# Designing a minibinder for restriction endonuclease subunit S

The binder covers a largely helical surface of restriction endonuclease subunit S. A long target helix offers a stripe of nonpolar side chains with charged residues at either end, beside a patch formed by another helical stretch. The binder has three helices and 69 residues.

Target sequence: MVMKLAKITELANIERSSGRVYPAGCTLIQISATRGQVLYHAEEAEIPSHYAVFLPNDMVLPKYLYHAISCQAGHFIYTVQTGLNIQMDTLNEMKLKIHTDLEKQAEIVKYLDVIEKMEAKEEATIDLLKQAKQTNLSKMFVG

Starting binder: DERERAREVFARIFRAVGKLFGDEDEEYEESMDERFERMEESSDGDIDLDELEEILESLERIVEEDEEE

Predicted structure:
């Protein structure tokens, strides 16, 4: 079977942030004063306590889980929200359709990452101009 | 008009993304036109239509493969 409908607890451990350092590759959902924000943490970090932290297991690539939640869970998150808050227990009921083949997951992440970068602001252009300026100065002095 | 084609391909990309995980009919609050305009602003008006079409083709292939299984 290429795809599986999985309960989130088959794919990740979920906990409210305790202020400890969490490993790289966690997906976060804001659960206090929330608008249903889903975030990805690419690096090891201490995470504020108003987030639920999703620690992926080996069924999913970390970034694939982020994209799967981002693409699929909006209605679920809206439905389980009480006012501006989400109860941790209700997140356990999230279900996601996932691809079971890790190589296919990686291919999907590749394309979704490109799309996500295309929507980002053009901050990299400023950095490239700074690098080009520095390269030219180096050539002037190497002579 | 390449800009109009790019907008059409962009919208189809997000429909294909929705189909990757099962078709979701729920409309997001933000319009596709607004998302496209932000992408356009981020690229300084220089949208690579060939890259968008390649991404669309790849996503539609994956979706088709999933549906055949």
């Amino acid at each position: 079977m290429v795809m599986k409908l999985a309960k989130i607890t088959e794919l990740a451990n979920i906990e409210r942030s305790s202020g400890r350092v969490y490993p790289a590759g966690c997906t976060l959902i804001q659960i206090s004063a929330t608008r249903g924000q889903v975030l990805y943490h690419a690096e090891e970090a201490e995470i504020p306590s108003h987030y639920a932290v999703f620690l992926p297991n080996d069924m999913v690539l970390p970034k694939y889980l982020y994209h799967a939640i981002s693409c699929q869970a909006g209605h679920f998150i809206y439905t389980v929200q009480t006012g501006l808050n989400i109860q941790m227990d209700t997140l356990n009921e999230m279900k996601l359709k996932i691809h079971t083949d890790l190589e296919k997951q990686a291919e999907i992440v590749k394309y979704l990452d490109v799309i996500e970068k295309m929507e980002a602001k053009e901050e990299a252009t400023i950095d490239l101009l700074k690098q080009a300026k520095q390269t030219n100065l180096s050539k002037m002095f190497v002579g | 008009d390449e800009r109009e084609r790019a907008r059409e391909v962009f919208a189809r990309i997000f429909r294909a993304v929705g189909k990757l995980f099962g078709d979701e009919d729920e409309e997001y609050e933000e319009s596709m036109d607004e998302r496209f305009e932000r992408m356009e602003e981020s690229s300084d008006g220089d949208i690579d239509l060939d890259e968008l079409e390649e991404i669309l083709e790849s996503l539609e292939r994956i979706v088709e493969e999933d549906e055949e299984e």

All structures and binding outcomes here are computed predictions, with no experimental measurements behind them. Each step makes substitutions in the working design, the best binder up to that point.

## Helix 3 and the end of helix 1

Step 1. What effect does Ile62Phe have on the affinity of the binder for the target?

Prediction: Affinity decreases. On binder helix 3, Ile62 rests against target Glu107, Ile108 and Tyr111. Phenylalanine keeps these partners and reaches target Lys104, but binder Met39 and Ser42 lose their packing against target Met118 and Lys121. The larger ring may disturb how the binder sits, even though binder Phe21 gains contacts.

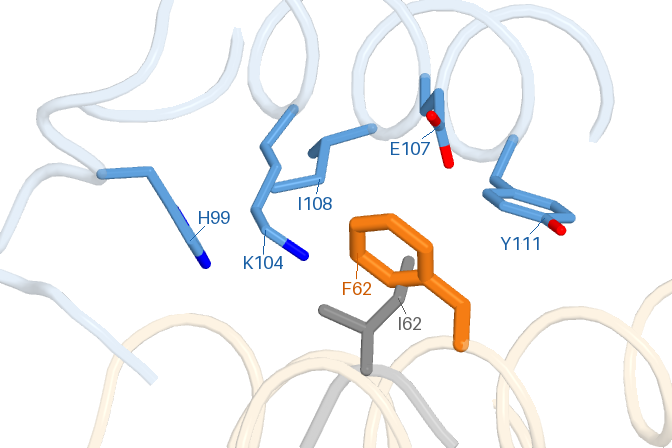
Ile62Phe near target Lys104, Glu107, Ile108 and Tyr111, with the old side chain gray, the new one orange and target residues blue. Each close-up shows one of several predicted models, with close polar atoms joined by dashes; the text goes by what most predictions agree on, which may be fewer bonds.

Step 2. What does Phe21Gln + Asp66Thr do to affinity?

Prediction: It lowers it sharply, and the binder can no longer be placed reliably. Phe21, on binder helix 1, normally nestles among target Tyr64, Ala68, Cys71 and Gln72. Asp66, on helix 3, hydrogen-bonds to target His99 and forms a salt bridge with target Lys104. The ring and the charge go together, so either loss could be responsible.

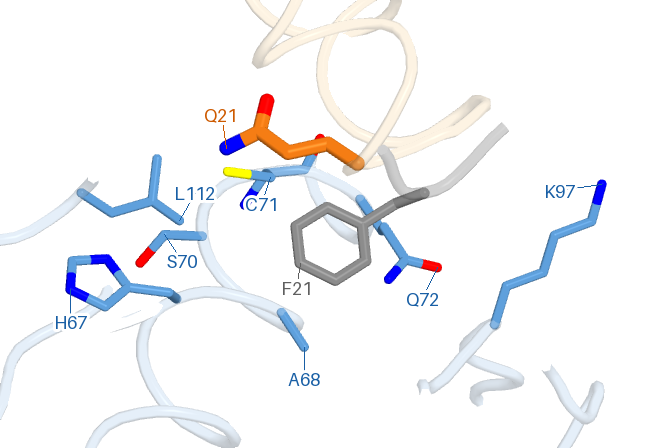
Phe21Gln laid onto the earlier pose, near target Ala68, Cys71 and Gln72.

Step 3. Is Phe21Tyr positive, negative or null for affinity?

Prediction: Strongly negative, most likely. Tyrosine adds only a hydroxyl to the ring, yet no dependable binding arrangement emerges. The patch around target Ala68 and Cys71 may lack the room or the hydrogen-bond partner that a buried hydroxyl needs.

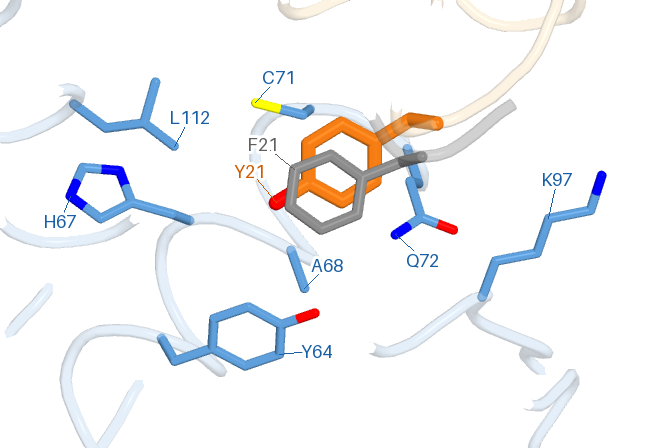
Phe21Tyr overlaid on the earlier pose, beside target Tyr64, Ala68, Cys71 and Gln72.

## The first loop and the neighboring patch

Step 4. How does Glu26Asp affect affinity?

Prediction: There is no discernible effect. This binder loop position has no lasting target contact with either side chain, which fits its indifference to a shorter acid. The starting binder remains the working design.

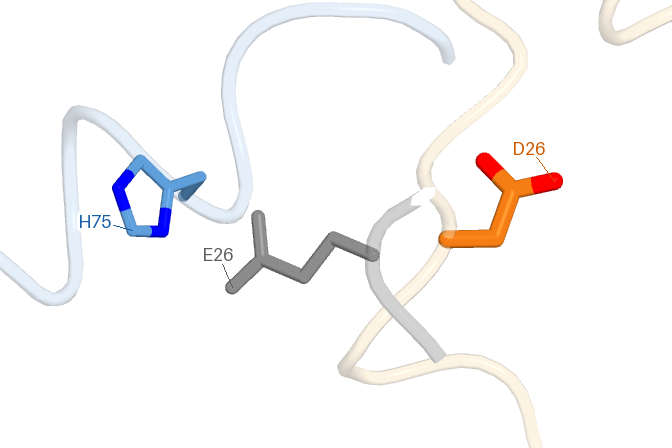
Glu26Asp, shown with target His75.

Step 5. What does Phe21Lys + Leu52Phe do to affinity?

Prediction: It lowers it greatly, leaving the binder's placement uncertain. Lysine brings a charge to the patch that held the binder's phenyl ring, while phenylalanine adds bulk on helix 3 where Leu52 meets target Met118. Burying a charge is usually costly, but the two effects cannot be separated here.

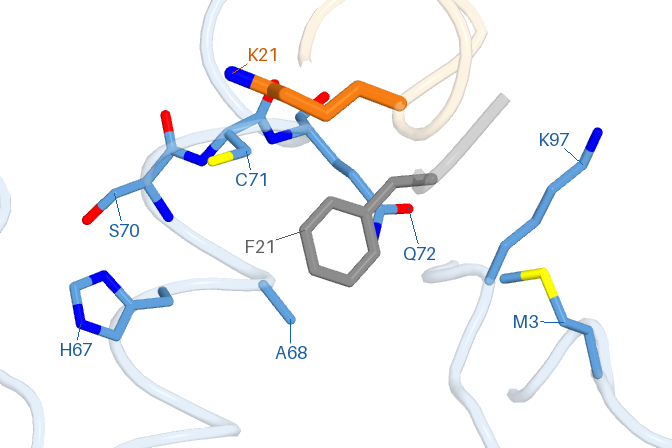
Phe21Lys superimposed on the earlier pose, near target Ala68, Cys71, Gln72 and Lys97.

## Helix 3 and the binder's tail

Step 6. Does Glu65Trp + Glu69Val rate as positive, negative or null for affinity?

Prediction: Negative, most likely. Binder Glu65 forms a salt bridge with target Lys104, which tryptophan only grazes. At the binder's tip, Glu69 lies against target Val2, whereas valine finds no regular partner. Binder Ser42 also loses contact with target Lys121. The pair appears to give up a charge interaction without gaining useful nonpolar packing.

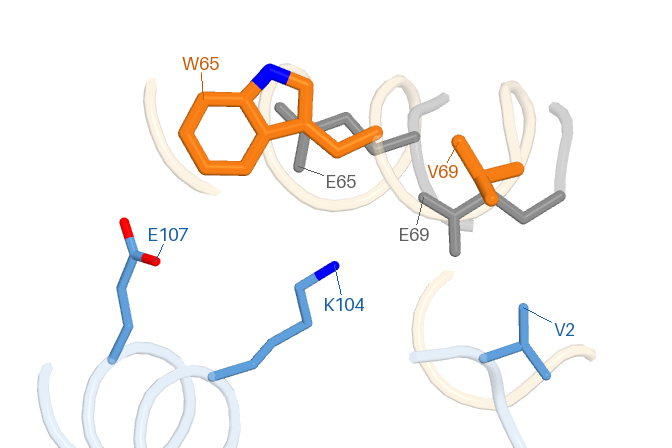
Glu65Trp + Glu69Val, with target Val2, Lys104 and Glu107.

Step 7. What effect does Ser58Gly + Glu69Gln have on affinity?

Prediction: Affinity increases, and both substitutions enter the working design. Binder Ser58 packs against and hydrogen-bonds to target Tyr111, while glycine hardly reaches it. Gln69 likewise keeps only a faint contact with target Val2, and binder Phe10 now meets target Glu119. Thinner local contacts do not readily explain the gain, and neither substitution can take sole credit.

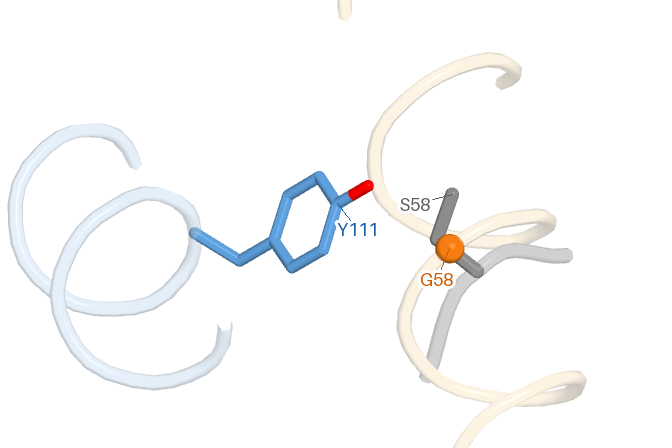
Ser58Gly beside target Tyr111.

## The patch around target Ala68

Step 8. What does Phe21His + Glu27Asp do to affinity?

Prediction: It lowers it. Histidine keeps the packing against target Ala68, Cys71 and Gln72 and adds a hydrogen bond to that glutamine, but loses target Tyr64. Binder Asp66 also parts from target Val2. Since binder loop position 27 has no persistent contact before or after, the smaller, more polar ring is the likelier cause.

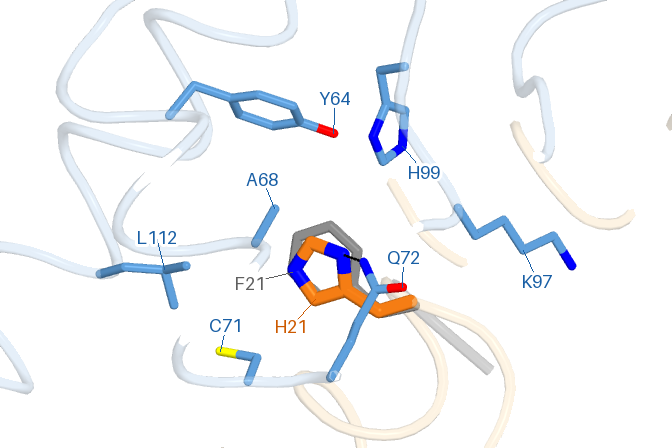
Phe21His among target Tyr64, Ala68, Cys71 and Gln72.

Step 9. Is Phe21Leu + Arg35Gln positive, negative or null for affinity?

Prediction: Strongly negative, most likely, with no trustworthy placement of the binder. Leucine is nonpolar but lacks the flat ring of phenylalanine, and glutamine removes the charge that pairs Arg35, on binder helix 2, with target Glu119. Ring shape may matter as well as hydrophobicity, although the second substitution clouds that inference.

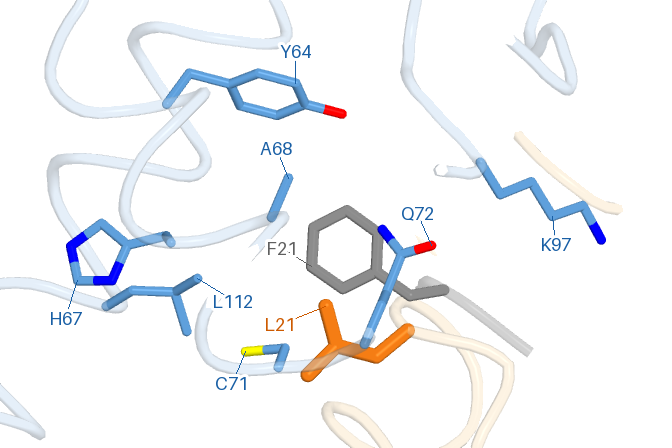
Phe21Leu laid onto the earlier pose, near target Tyr64, Ala68, Cys71 and Gln72.

## Around target Met118 and Glu119

Step 10. How does Glu51Gln affect affinity?

Prediction: Affinity increases, and Gln51 is carried forward. On binder helix 3, both side chains lie against target Val114 and Met118, while binder Phe10 loses its contact with target Glu119. The contacts offer no clear explanation, but a neutral amide is plausibly easier than a charged acid to shield from water beside nonpolar residues.

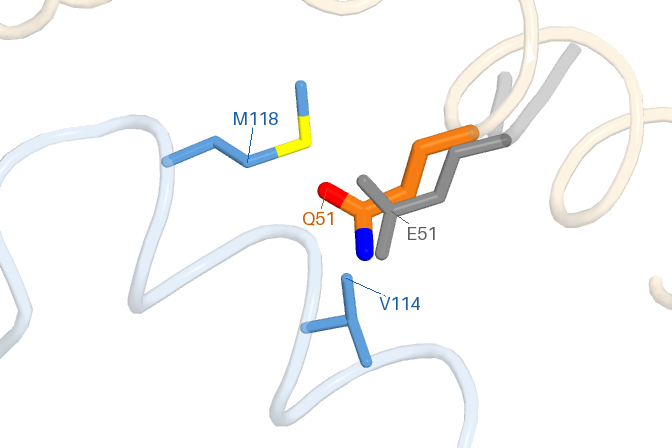
Glu51Gln next to target Val114 and Met118.

Step 11. What does Arg35Lys do to affinity?

Prediction: It lowers it. Like arginine, lysine packs against target Glu119 and forms a salt bridge with it, and binder Phe10 regains contact there, so the contacts do not account for the drop. Arginine's broader charged group may offer better hydrogen-bond geometry.

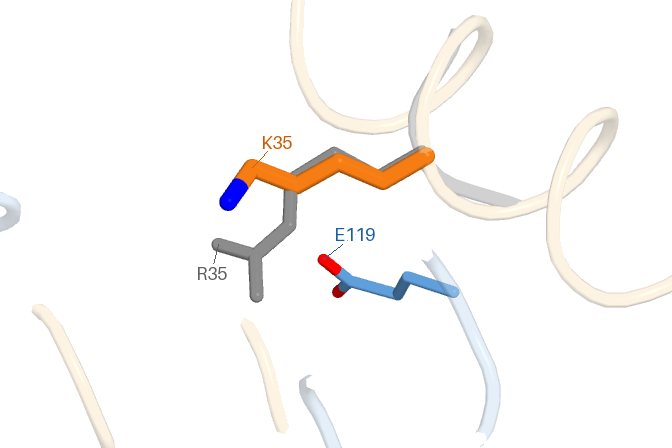
Arg35Lys beside target Glu119, with the old binder laid onto the new pose.

Step 12. Does Arg35Lys + Ser42Ala rate as positive, negative or null for affinity?

Prediction: Null, most likely, and neither is kept. Lysine again holds the salt bridge to target Glu119. Further along binder helix 2, Ser42 brushes target Met118, Glu119 and Ala120, and alanine brushes only Met118 and Ala120. Comparison with step 11 suggests that alanine offsets the cost of lysine, though these light contacts do not show how.

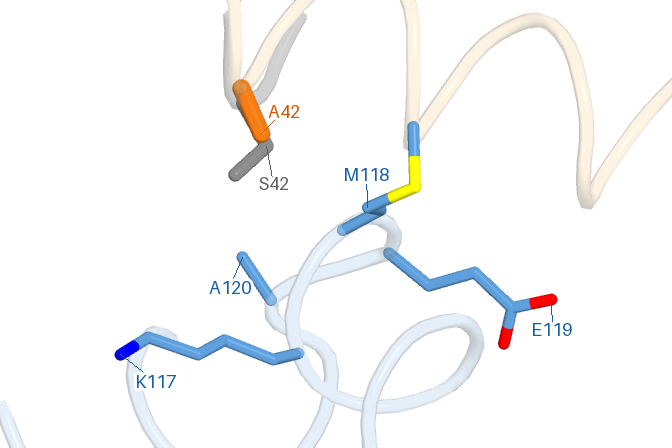
Ser42Ala near target Met118, Glu119 and Ala120.

Step 13. What effect does Leu52Val have on affinity?

Prediction: Affinity decreases. Valine still touches target Met118, as leucine does, but the salt bridge between binder Arg38 and target Glu119 disappears. Valine is shorter and less favorable in a helix, so it may support this corner of the interface less well.

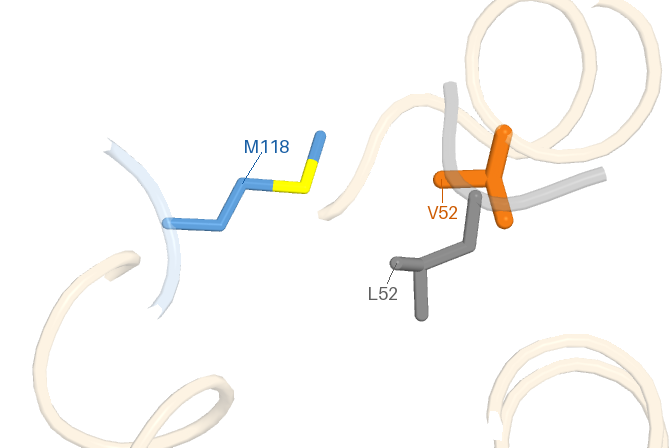
Leu52Val against target Met118.

Step 14. What does Arg35Trp + Ile55Phe do to affinity?

Prediction: It lowers it sharply, and the binder shifts on the target. Tryptophan loses arginine's hold on target Glu119, while Phe55 on helix 3 keeps isoleucine's partners, target Tyr111, Val114 and Ile115. Binder Arg38 also loses its salt bridge, and binder Gln51 leaves target Val114 and Met118. Lost charge, added bulk or both could be responsible.

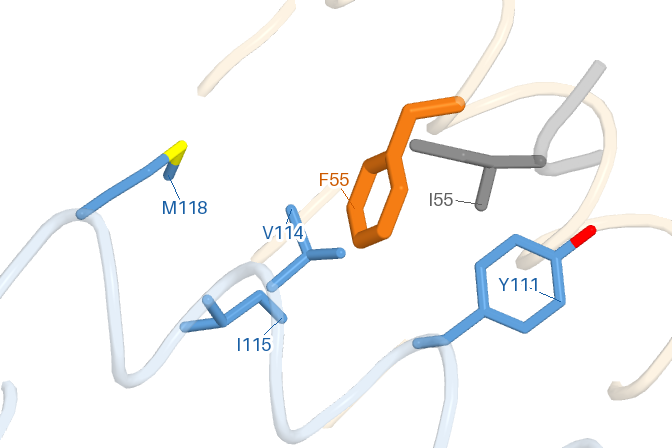
Ile55Phe with target Tyr111, Val114, Ile115 and Met118.

## The first loop and the middle of the stripe

Step 15. Is Glu24Asp positive, negative or null for affinity?

Prediction: Null, most likely. The charge stays the same, and neither acid at this binder loop position engages the target consistently. The working design keeps Glu24.

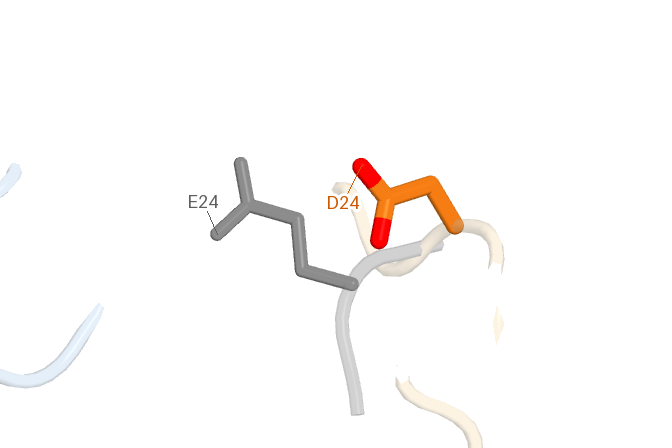
Glu24Asp, with the old binder laid onto the new pose and no target residue near enough to draw.

Step 16. How does Asp23Leu + Ile55Val affect affinity?

Prediction: Affinity increases, and both are kept. In the binder loop, Asp23 has no stable partner, whereas leucine lies against target Gln72. The smaller Val55 retains target Tyr111, Val114 and Ile115. The backbone of binder Gly22 now hydrogen-bonds to target Lys97, and binder Glu29 and Met39 reach target Gly74 and Ile115, respectively. Binder Val17 loses target Leu112, and binder Phe21 loses target His99. A better seated loop may explain the gain, but neither substitution is tested alone.

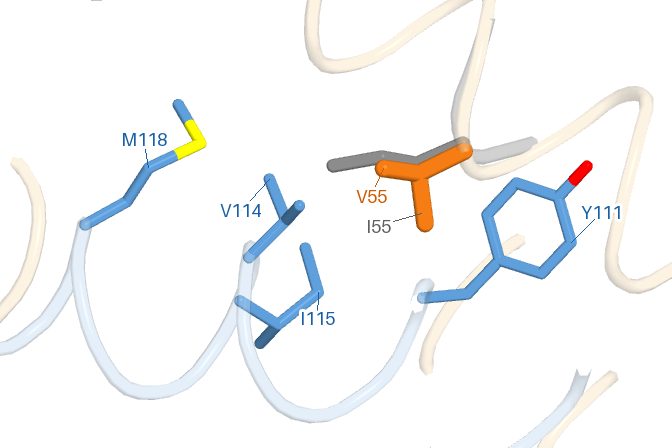
Ile55Val with target Tyr111, Val114, Ile115 and Met118.

## The interface as a whole

The best design carries Asp23Leu + Glu51Gln + Ile55Val + Ser58Gly + Glu69Gln. It is predicted to bind far better than the starting binder, with a confidently modelled interface.

Final binder: DERERAREVFARIFRAVGKLFGLEDEEYEESMDERFERMEESSDGDIDLDQLEEVLEGLERIVEEDEEQ

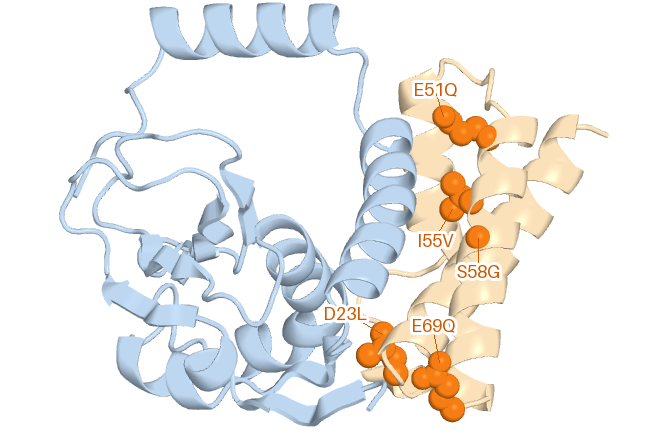
The final complex, with the target pale blue, the binder pale orange and side chains that differ from the start as orange spheres.

The predictions favor phenylalanine at binder position 21, against target Tyr64, Ala68, Cys71, Gln72 and Leu112. Every variant that replaces it fares worse, although only tyrosine is tested alone. Along the target stripe from Ile108 to Met118, they favor moderately sized aliphatic side chains: binder Leu52, Val55 and Ile62, with neutral Gln51 alongside.

At the ends of the stripe, the favored design pairs opposite charges. Binder Arg35 and Arg38 meet target Glu119, binder Arg61 meets target Glu107, and binder Glu65 and Asp66 meet target Lys104. Binder Leu23 with Val55, and Gly58 with Gln69, are supported only as pairs.

The predictions argue against an aromatic ring at binder position 62, shortening Leu52 to valine, or exchanging Arg35 for lysine on its own. Less directly, they also discourage rings at binder positions 52 and 55, and removing the charges that pair with target Lys104 and Glu119.